Antibody variants against a loop of the Rhizobium etli protein RHE_CH01859

The site on UPF0386 protein RHE_CH01859 from Rhizobium etli poses a mixed chemical problem. One loop sets an arginine beside an aspartate, then runs through glycine into tryptophan, leucine, tyrosine and proline. The binder, an antibody Fv, faces opposite charges, exposed backbone and nonpolar side chains within a few residues. All structures and outcomes here are computed predictions, not experimental measurements.

Target sequence: MDISRTEQRILHLMAQGGRIEIIRDDNRKIENVSCFTRDGWLYPGVDLDLFRRLKRLKAIKSSGGQPYRITERGLRLVRSQLDNR

Starting Fv: VH: QVQLQQSGPRLVRPSQTLSLTCAISGDSDPSAPPMDSWIRQSPSRGLEWLGRTQYHNRWHNDYAVSVKSRITVNPDTSRNQFTLQLNSVTPEDTALYYCARTTMLMIGFDSKKTYYWGQGTLVTVSS VL: QSALTQPASVSGSPGQSITISCTGTSSDDVDLNNANWYQQHPDKAPKVLLYEVSKRPSGVSSRFSGSKSGNTASLTISGLQAEDQADYHCSSFGSNNTWVFGGGTKLTVL

Structure prediction before any mutation:
Amino acid sequence: MDISRTEQRILHLMAQGGRIEIIRDDNRKIENVSCFTRDGWLYPGVDLDLFRRLKRLKAIKSSGGQPYRITERGLRLVRSQLDNR
Amino acid sequence: QVQLQQSGPRLVRPSQTLSLTCAISGDSDPSAPPMDSWIRQSPSRGLEWLGRTQYHNRWHNDYAVSVKSRITVNPDTSRNQFTLQLNSVTPEDTALYYCARTTMLMIGFDSKKTYYWGQGTLVTVSS
Amino acid sequence: QSALTQPASVSGSPGQSITISCTGTSSDDVDLNNANWYQQHPDKAPKVLLYEVSKRPSGVSSRFSGSKSGNTASLTISGLQAEDQADYHCSSFGSNNTWVFGGGTKLTVL
């Protein structure tokens, strides 16, 4: 299994137009991670560890530091998973 | 059931700060933090979304560009309420002000939203 | 000047179907997949009829339906009733994390 249920839910949301935004502190460390739906709702359950895992999987990327959006690899990961909601 | 009760002054002089409070009673949806918003309505401009606040690890606020330099929306979870503060008002800020709460229940990959509105507070800005 | 354009008024007779449009004037600024529709009777707060184009909150009649084509969202009211006479507003969500409203449409039931 390449991704957890939580990761699958986040990538599915991002496939529908969602994004992840980050806030950095004065030392350029990531202070906060926020996942937004397409219509601007804050989706709970996204923390720094989850964000870093999605980046390691190359399932999300940014083209200017933020926002982060789903990649083609992320889309394939969502499509290959069964969803038993 | 969720109810929103607004309070605050109905007359504010130009250059002063408009402050309104929205008190929320009833149960919240536990599956996601609610989004709390202020909207106003006037005959000349219709409905205007002013801003919102929502909690996730910290408070996140977004404001309409037209008021961004003058507005603050402040949550107060200890009193289950949130406030609107609009600085440096002019007669163009005369409007019917609404507070609103939107809740979200996550069902699988989908969501169900429920909307609650206050009854409105007519605020007049004049000398 | 609104990023969303609605007709100023529409009318229909009882039993008919009517459609109210909501068109983005700058497709870069709003995403009509997030279109919401509101009904507002005089001296009342707006009531959400539809969200995310076509989803109905609990308690909203199935006579209200929504659709989207290109950069235009549409509200359709079937089986028009006298109580449907009201103002109807659309809104949607923009790329700067803000909501915008259309100018509103007055529905008259003849």
């Amino acid at each position: 299994m390449d991704i957890s249920r939580t990761e699958q839910r986040i990538l599915h949301l991002m496939a529908q137009g969602g994004r992840i935004e980050i806030i950095r502190d004065d030392n350029r460390k990531i202070e906060n991670v926020s996942c937004f739906t397409r219509d601007g709702w804050l989706y709970p359950g996204v923390d720094l560890d989850l964000f870093r895992r999605l980046k390691r999987l190359k399932a999300i990327k940014s083209s200017g530091g933020q926002p982060y959006r789903i990649t083609e690899r992320g889309l394939r990961l969502v499509r290959s998973q069964l969803d038993n909601r | 059931q969720v109810q929103l009760q607004q309070s605050g002054p109905r007359l504010v002089r130009p250059s002063q700060t408009l402050s309104l409070t929205c008190a929320i009673s009833g149960d919240s949806d536990p599956s996601a933090p609610p989004m709390d918003s202020w909207i106003r309505q006037s005959p000349s401009r219709g409905l205007e979304w002013l801003g919102r606040t929502q909690y996730h690890n910290r408070w996140h606020n977004d404001y309409a560009v037209s008021v961004k330099s003058r507005i603050t929306v402040n949550p107060d979870t200890s009193r289950n309420q949130f406030t609107l503060q609009l600085n440096s008002v002019t007669p163009e800020d005369t409007a019917l002000y609404y507070c609103a709460r939107t809740t979200m229940l996550m069902i699988g990959f989908d969501s169900k939203k429920t909307y609650y509105w206050g009854q409105g507070t007519l605020v007049t800005v004049s000398s | 000047q609104s990023a969303l354009t609605q007709p100023a008024s529409v009318s229909g007779s009882p039993g008919q179907s009517i459609t109210i449009s909501c068109t983005g004037t700058s497709s870069d600024d709003v995403d009509l997949n997030n279109a919401n529709w509101y009904q507002q009777h005089p001296d009342k707060a707006p009531k959400v009829l539809l969200y995310e184009v076509s989803k109905r909150p609990s308690g909203v009649s199935s006579r209200f339906s929504g659709s989207k084509s290109g950069n235009t969202a549409s509200l359709t009211i079937s089986g028009l009733q006298a109580e449907d006479q009201a103002d109807y507003h659309c809104s949607s969500f923009g790329s700067n994390n803000t909501w915008v409203f259309g100018g509103g449409t007055k529905l008259t039931v003849l």

Numbering is sequential along each chain and follows no antibody scheme. Binder residues are marked VH or VL. Each candidate is compared with the template, the best design so far.

The first candidate changes VH Met106 to Val in CDR-H3, where the methionine rests against target Tyr43. Relative to the template, the predicted association is essentially unaltered, so methionine stays. Valine still reaches the tyrosine, suggesting that this contact does not need a long side chain.

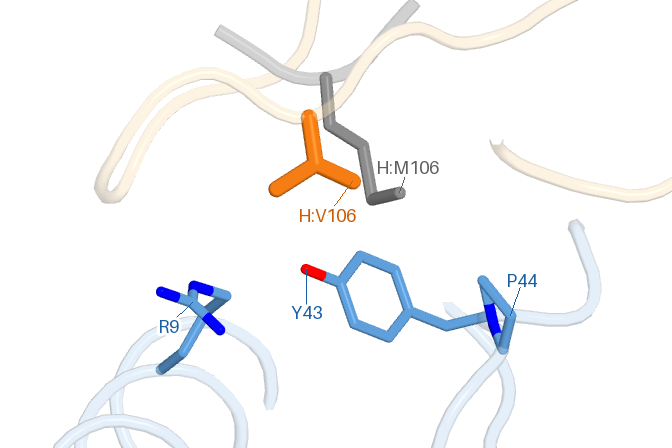
VH Met106 (gray) to Val (orange), with target Arg9, Tyr43 and Pro44 in blue. Only one of the repeated predictions is pictured each time, with dashes for its possible hydrogen bonds; the description keeps to bonds found in a majority of the models.

VL Asn34 to Thr replaces a CDR-L1 residue that lies against target Arg38 and Asp39 and hydrogen bonds to the arginine's backbone and side chain. The predicted binding outcome is a gain, and this becomes the template. Threonine keeps the packing without the hydrogen bonds, while VL Asp31 now meets target Arg38. A compact, branched residue may let this loop settle better around the arginine.

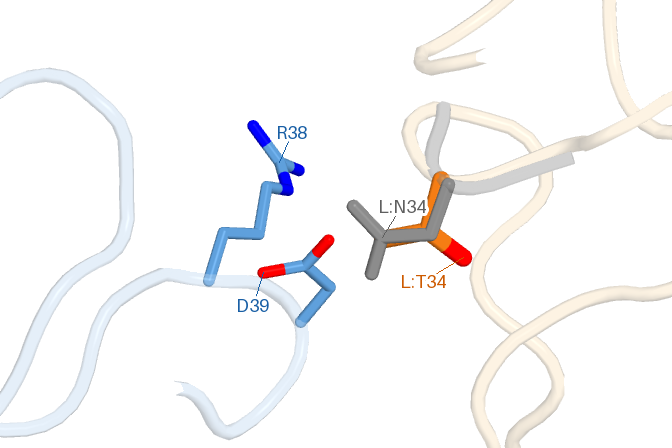
VL Asn34 to Thr, beside target Arg38 and Asp39.

VH Met106 to Ile returns to the methionine on target Tyr43. Modeling suggests that the binder gains affinity, and the mutation is carried forward. Isoleucine touches both target Tyr43 and Pro44, and VH Met104 also comes against the tyrosine. It probably combines the rigidity of a branched side chain with reach that valine lacks.

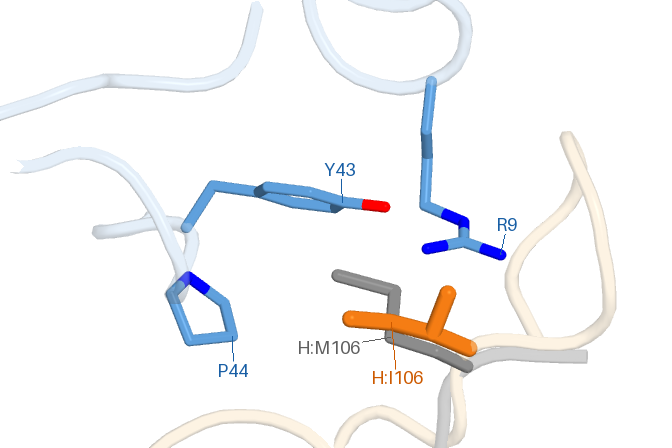
VH Met106 to Ile, with target Arg9, Tyr43 and Pro44.

VH Met35 to Trp enlarges a CDR-H1 residue that leans on target Trp41. The computed affinity trails that of the template. The new indole touches target Gly40 as well as Trp41, but its bulk may be hard to accommodate so close to the loop backbone.

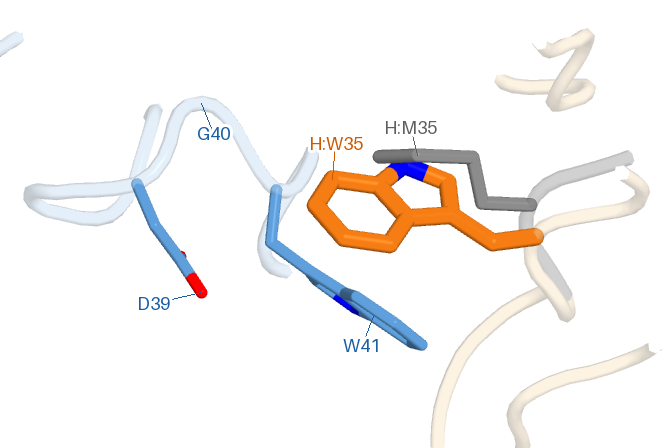
VH Met35 to Trp, with target Asp39, Gly40 and Trp41.

VL Asp31 to Glu lengthens the CDR-L1 acid that lies against target Arg38 in a salt bridge. The mutation weakens the predicted association. Glutamate has the same charge yet only grazes the arginine, so the extra methylene presumably carries the carboxylate out of position.

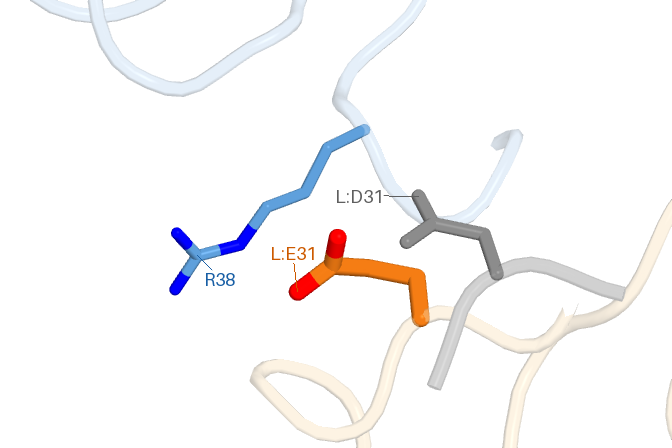
VL Asp31 to Glu, beside target Arg38.

VH Lys113 to His alters a CDR-H3 residue that forms a salt bridge with target Asp39 and lies along Trp41. Against the template, the modeled result is a loss. Histidine keeps the tryptophan contact but not the salt bridge, likely because it is shorter and mostly uncharged at neutral pH.

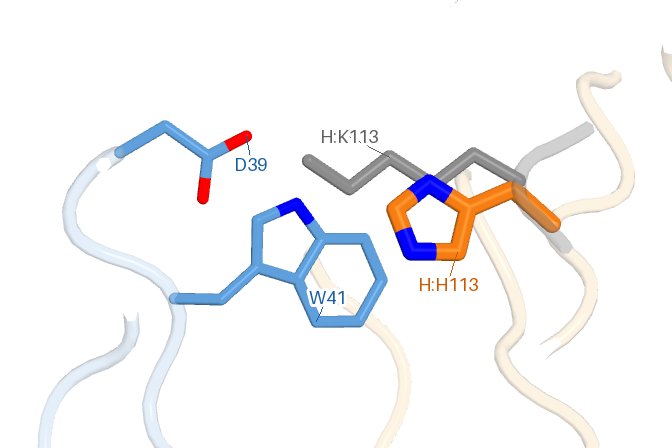
VH Lys113 to His, with target Asp39 and Trp41.

VL Thr34 to Leu replaces the threonine that sits against target Arg38 and Asp39. The binder is predicted to lose affinity. Leucine touches the same residues, but VL Phe93 parts from target Gly40. The larger side chain may hold the target loop slightly away from VL.

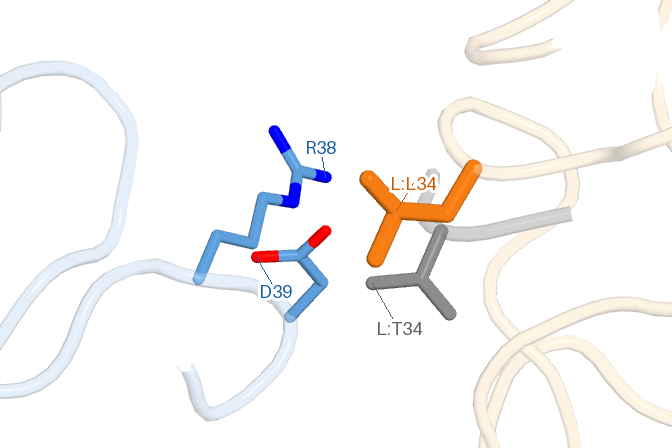
VL Thr34 to Leu, beside target Arg38 and Asp39.

VH Ala32 to Tyr puts a ring in CDR-H1 where a methyl group meets target Pro44. The expected affinity falls below the template's. Tyrosine still touches the proline, but VH Ile106 no longer does, which suggests that the two compete for limited space.

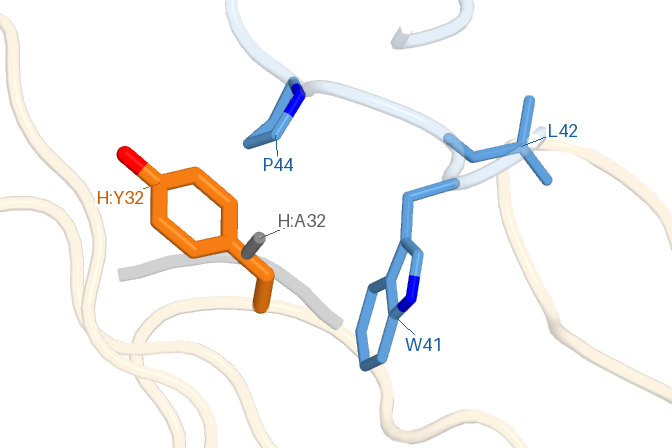
VH Ala32 to Tyr, with target Trp41, Leu42 and Pro44.

VL Trp99 to Lys exchanges the CDR-L3 indole lying against target Asp39 for a positive charge. This weakens the computed association. Despite the nearby acid, lysine finds no lasting contact with the target. The broad, rigid ring probably supplies a surface that a flexible chain cannot.

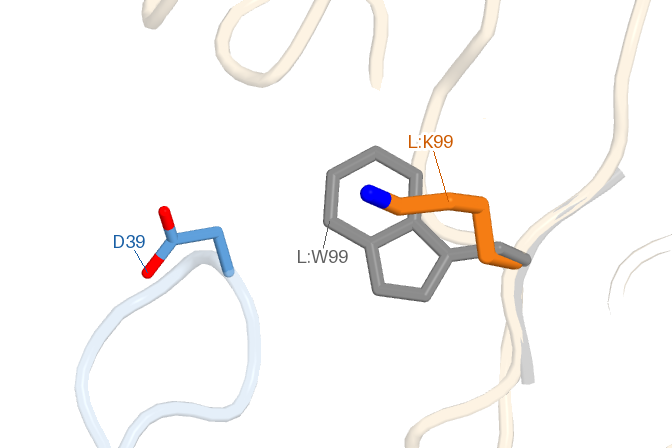
VL Trp99 to Lys, near target Asp39.

VH Lys113 to Glu reverses the charge of the residue that pairs with target Asp39 and touches Trp41. The predicted outcome is a large loss. Glutamate retains the tryptophan contact but places its negative charge near the aspartate, and VH Met104 leaves target Tyr43. Trading attraction for repulsion would explain why this costs more than histidine does.

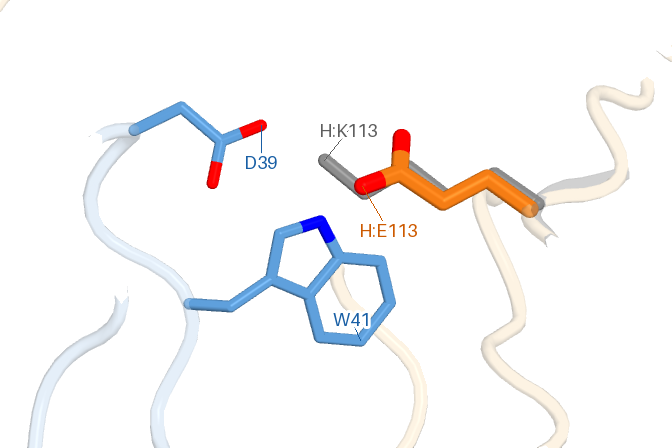
VH Lys113 to Glu, with target Asp39 and Trp41.

VH Lys113 to Tyr presents an aromatic ring to the lysine's partners, target Asp39 and Trp41. Modeling indicates that affinity drops. Tyrosine lies against the tryptophan with no salt bridge, and VL Asp31 loses its packing against target Arg38. Aromatic contact apparently cannot replace the charge pair.

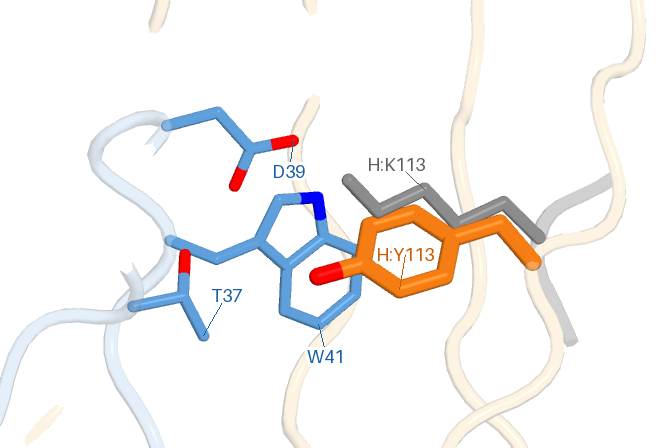
VH Lys113 to Tyr, with target Thr37, Asp39 and Trp41.

VH Thr102 to Ala trims another CDR-H3 residue in contact with target Trp41. The predicted affinity exceeds that of the template, and this candidate takes its place. Alanine still meets the indole, and VH Gln54 gains a hydrogen bond to the backbone of target Gly40. The smaller side chain may let the loop sit closer.

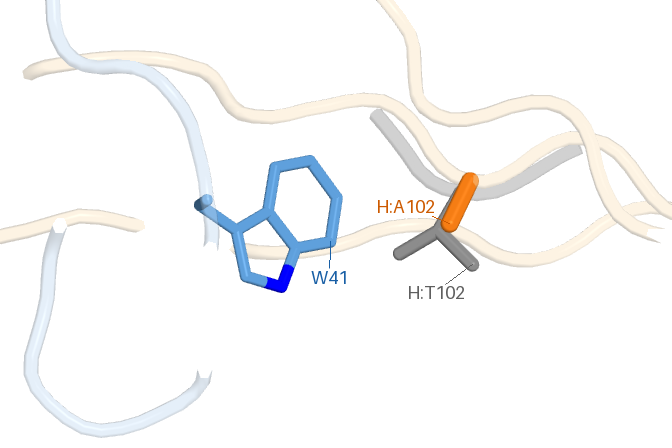
VH Thr102 to Ala, beside target Trp41.

VH Met35 to Gln swaps the methionine on target Trp41 for a polar residue of similar length. The modeled association is about the same, and the template stands. Glutamine keeps that contact, although VH Arg52, Arg58 and Phe109 lose their packing against target Gly40, Asn32 and Leu82, respectively. Taken with the tryptophan variant, this suggests that size matters more here than polarity.

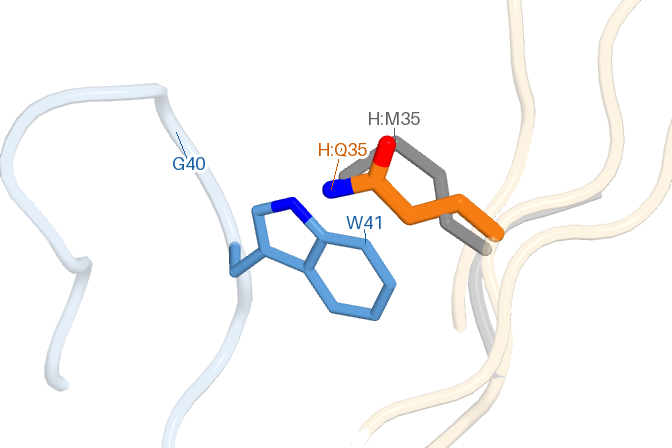
VH Met35 to Gln, with target Gly40 and Trp41.

VL Asn33 to Asp puts a charge on a CDR-L1 residue touching target Arg38. The predicted outcome is a wash, so asparagine stays. Aspartate keeps the contact and adds a salt bridge, while VH Arg52 and Arg58 lose packing against target Gly40 and Asn32. Because VL Asp31 already pairs with that arginine, another acid may add little.

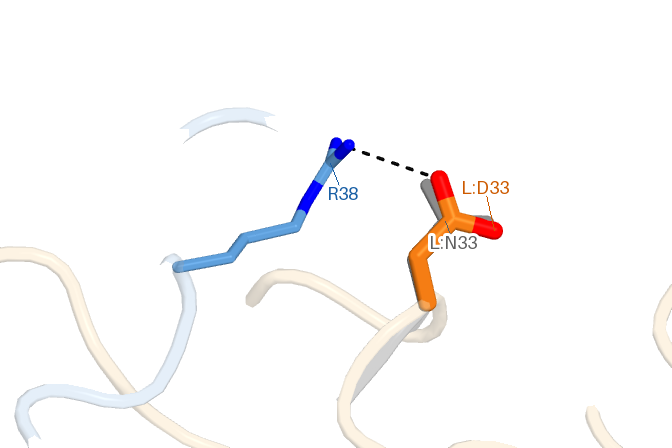
VL Asn33 to Asp, beside target Arg38.

VH Arg58 to Lys changes a CDR-H2 residue resting on the target's strands at Ile23 and Asn32. Modeling suggests that the binder retains its affinity, and the template is unchanged. Lysine touches only the isoleucine, so the asparagine contact seems to contribute little.

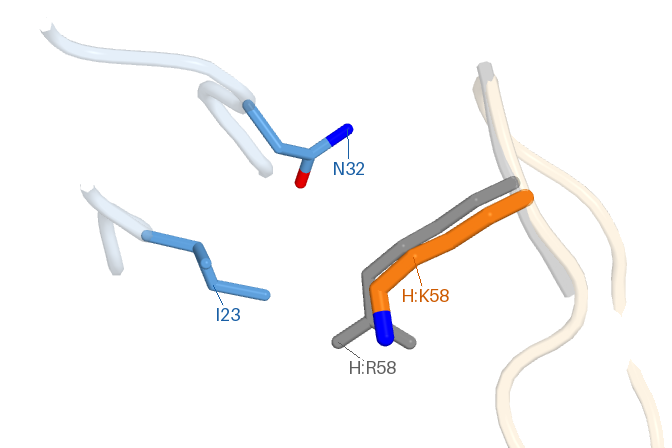
VH Arg58 to Lys, with target Ile23 and Asn32.

VH Lys113 to Tyr comes up again, now alongside VH Ala102, with the lysine still engaging target Asp39 and Trp41. The computed affinity trails the template's. Here tyrosine only brushes target Thr37, Asp39 and Trp41, and target Gly40 loses both its packing with VH Arg52 and its hydrogen bond with VH Gln54. The salt bridge is missing in both backgrounds, making that the likely common cause.

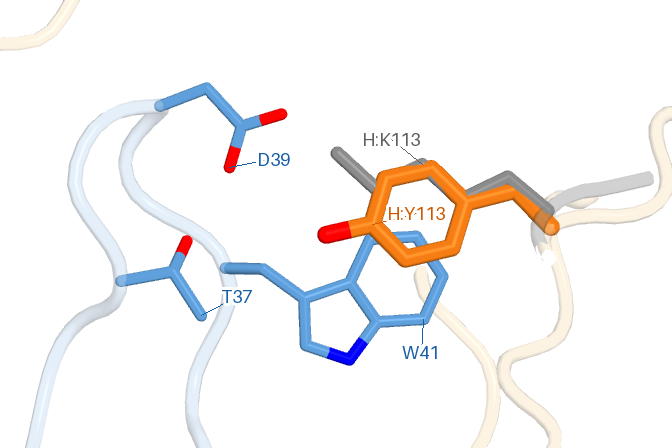
VH Lys113 to Tyr, near target Thr37, Asp39 and Trp41.

VH Arg52 to Gln shortens a CDR-H2 residue that lies against target Gly40 and hydrogen bonds to its backbone. The predicted association scarcely changes, and arginine is kept. Glutamine hardly reaches the glycine, and VH Phe109 loses target Leu82. The contacts do not explain why these losses are tolerated.

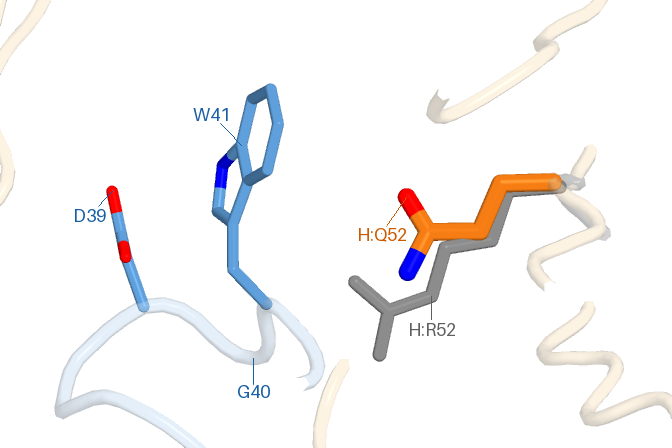
VH Arg52 to Gln, with target Asp39, Gly40 and Trp41.

The best design overall combines VL Asn34 to Thr, VH Met106 to Ile and VH Thr102 to Ala. It is predicted to bind far better than the starting Fv, with moderate confidence in the modeled interface.

Final Fv: VH: QVQLQQSGPRLVRPSQTLSLTCAISGDSDPSAPPMDSWIRQSPSRGLEWLGRTQYHNRWHNDYAVSVKSRITVNPDTSRNQFTLQLNSVTPEDTALYYCARATMLIIGFDSKKTYYWGQGTLVTVSS VL: QSALTQPASVSGSPGQSITISCTGTSSDDVDLNTANWYQQHPDKAPKVLLYEVSKRPSGVSSRFSGSKSGNTASLTISGLQAEDQADYHCSSFGSNNTWVFGGGTKLTVL

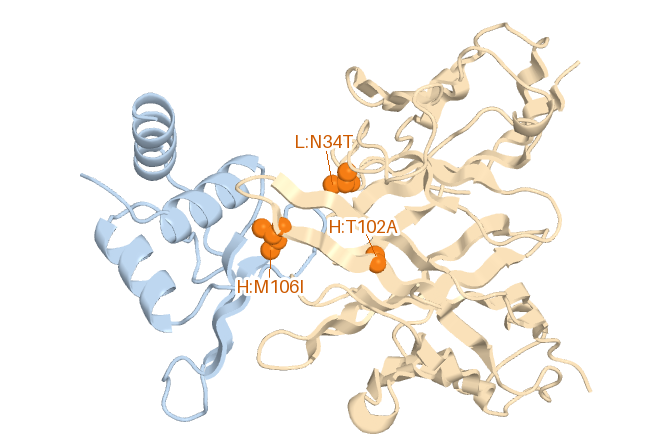
The final complex, with the target pale blue, the binder pale orange and the side chains that differ from the start as orange spheres.

At the charged end of the target loop, the predictions favor well-placed countercharges: lysine at VH 113 for target Asp39, and aspartate rather than glutamate at VL 31 for target Arg38. Around these they favor a compact threonine at VL 34 and the broad ring of VL Trp99. At the nonpolar end they favor small residues, VH Ala102 against target Trp41 and VH Ala32 against target Pro44, with a medium-sized chain at VH 35 and isoleucine at VH 106 spanning target Tyr43 and Pro44.

VH Gln54, His56 and His60 around target Leu42, and VH Phe109 on the target's helical surface, also belong to the modeled interface, but no candidate tests them. VH 52, VH 58 and VL 33 each tolerate the substitution tried. The predictions argue against extra bulk at VH 32, VH 35 or VL 34, against giving up either existing salt bridge, and most strongly against an acid at VH 113 facing target Asp39.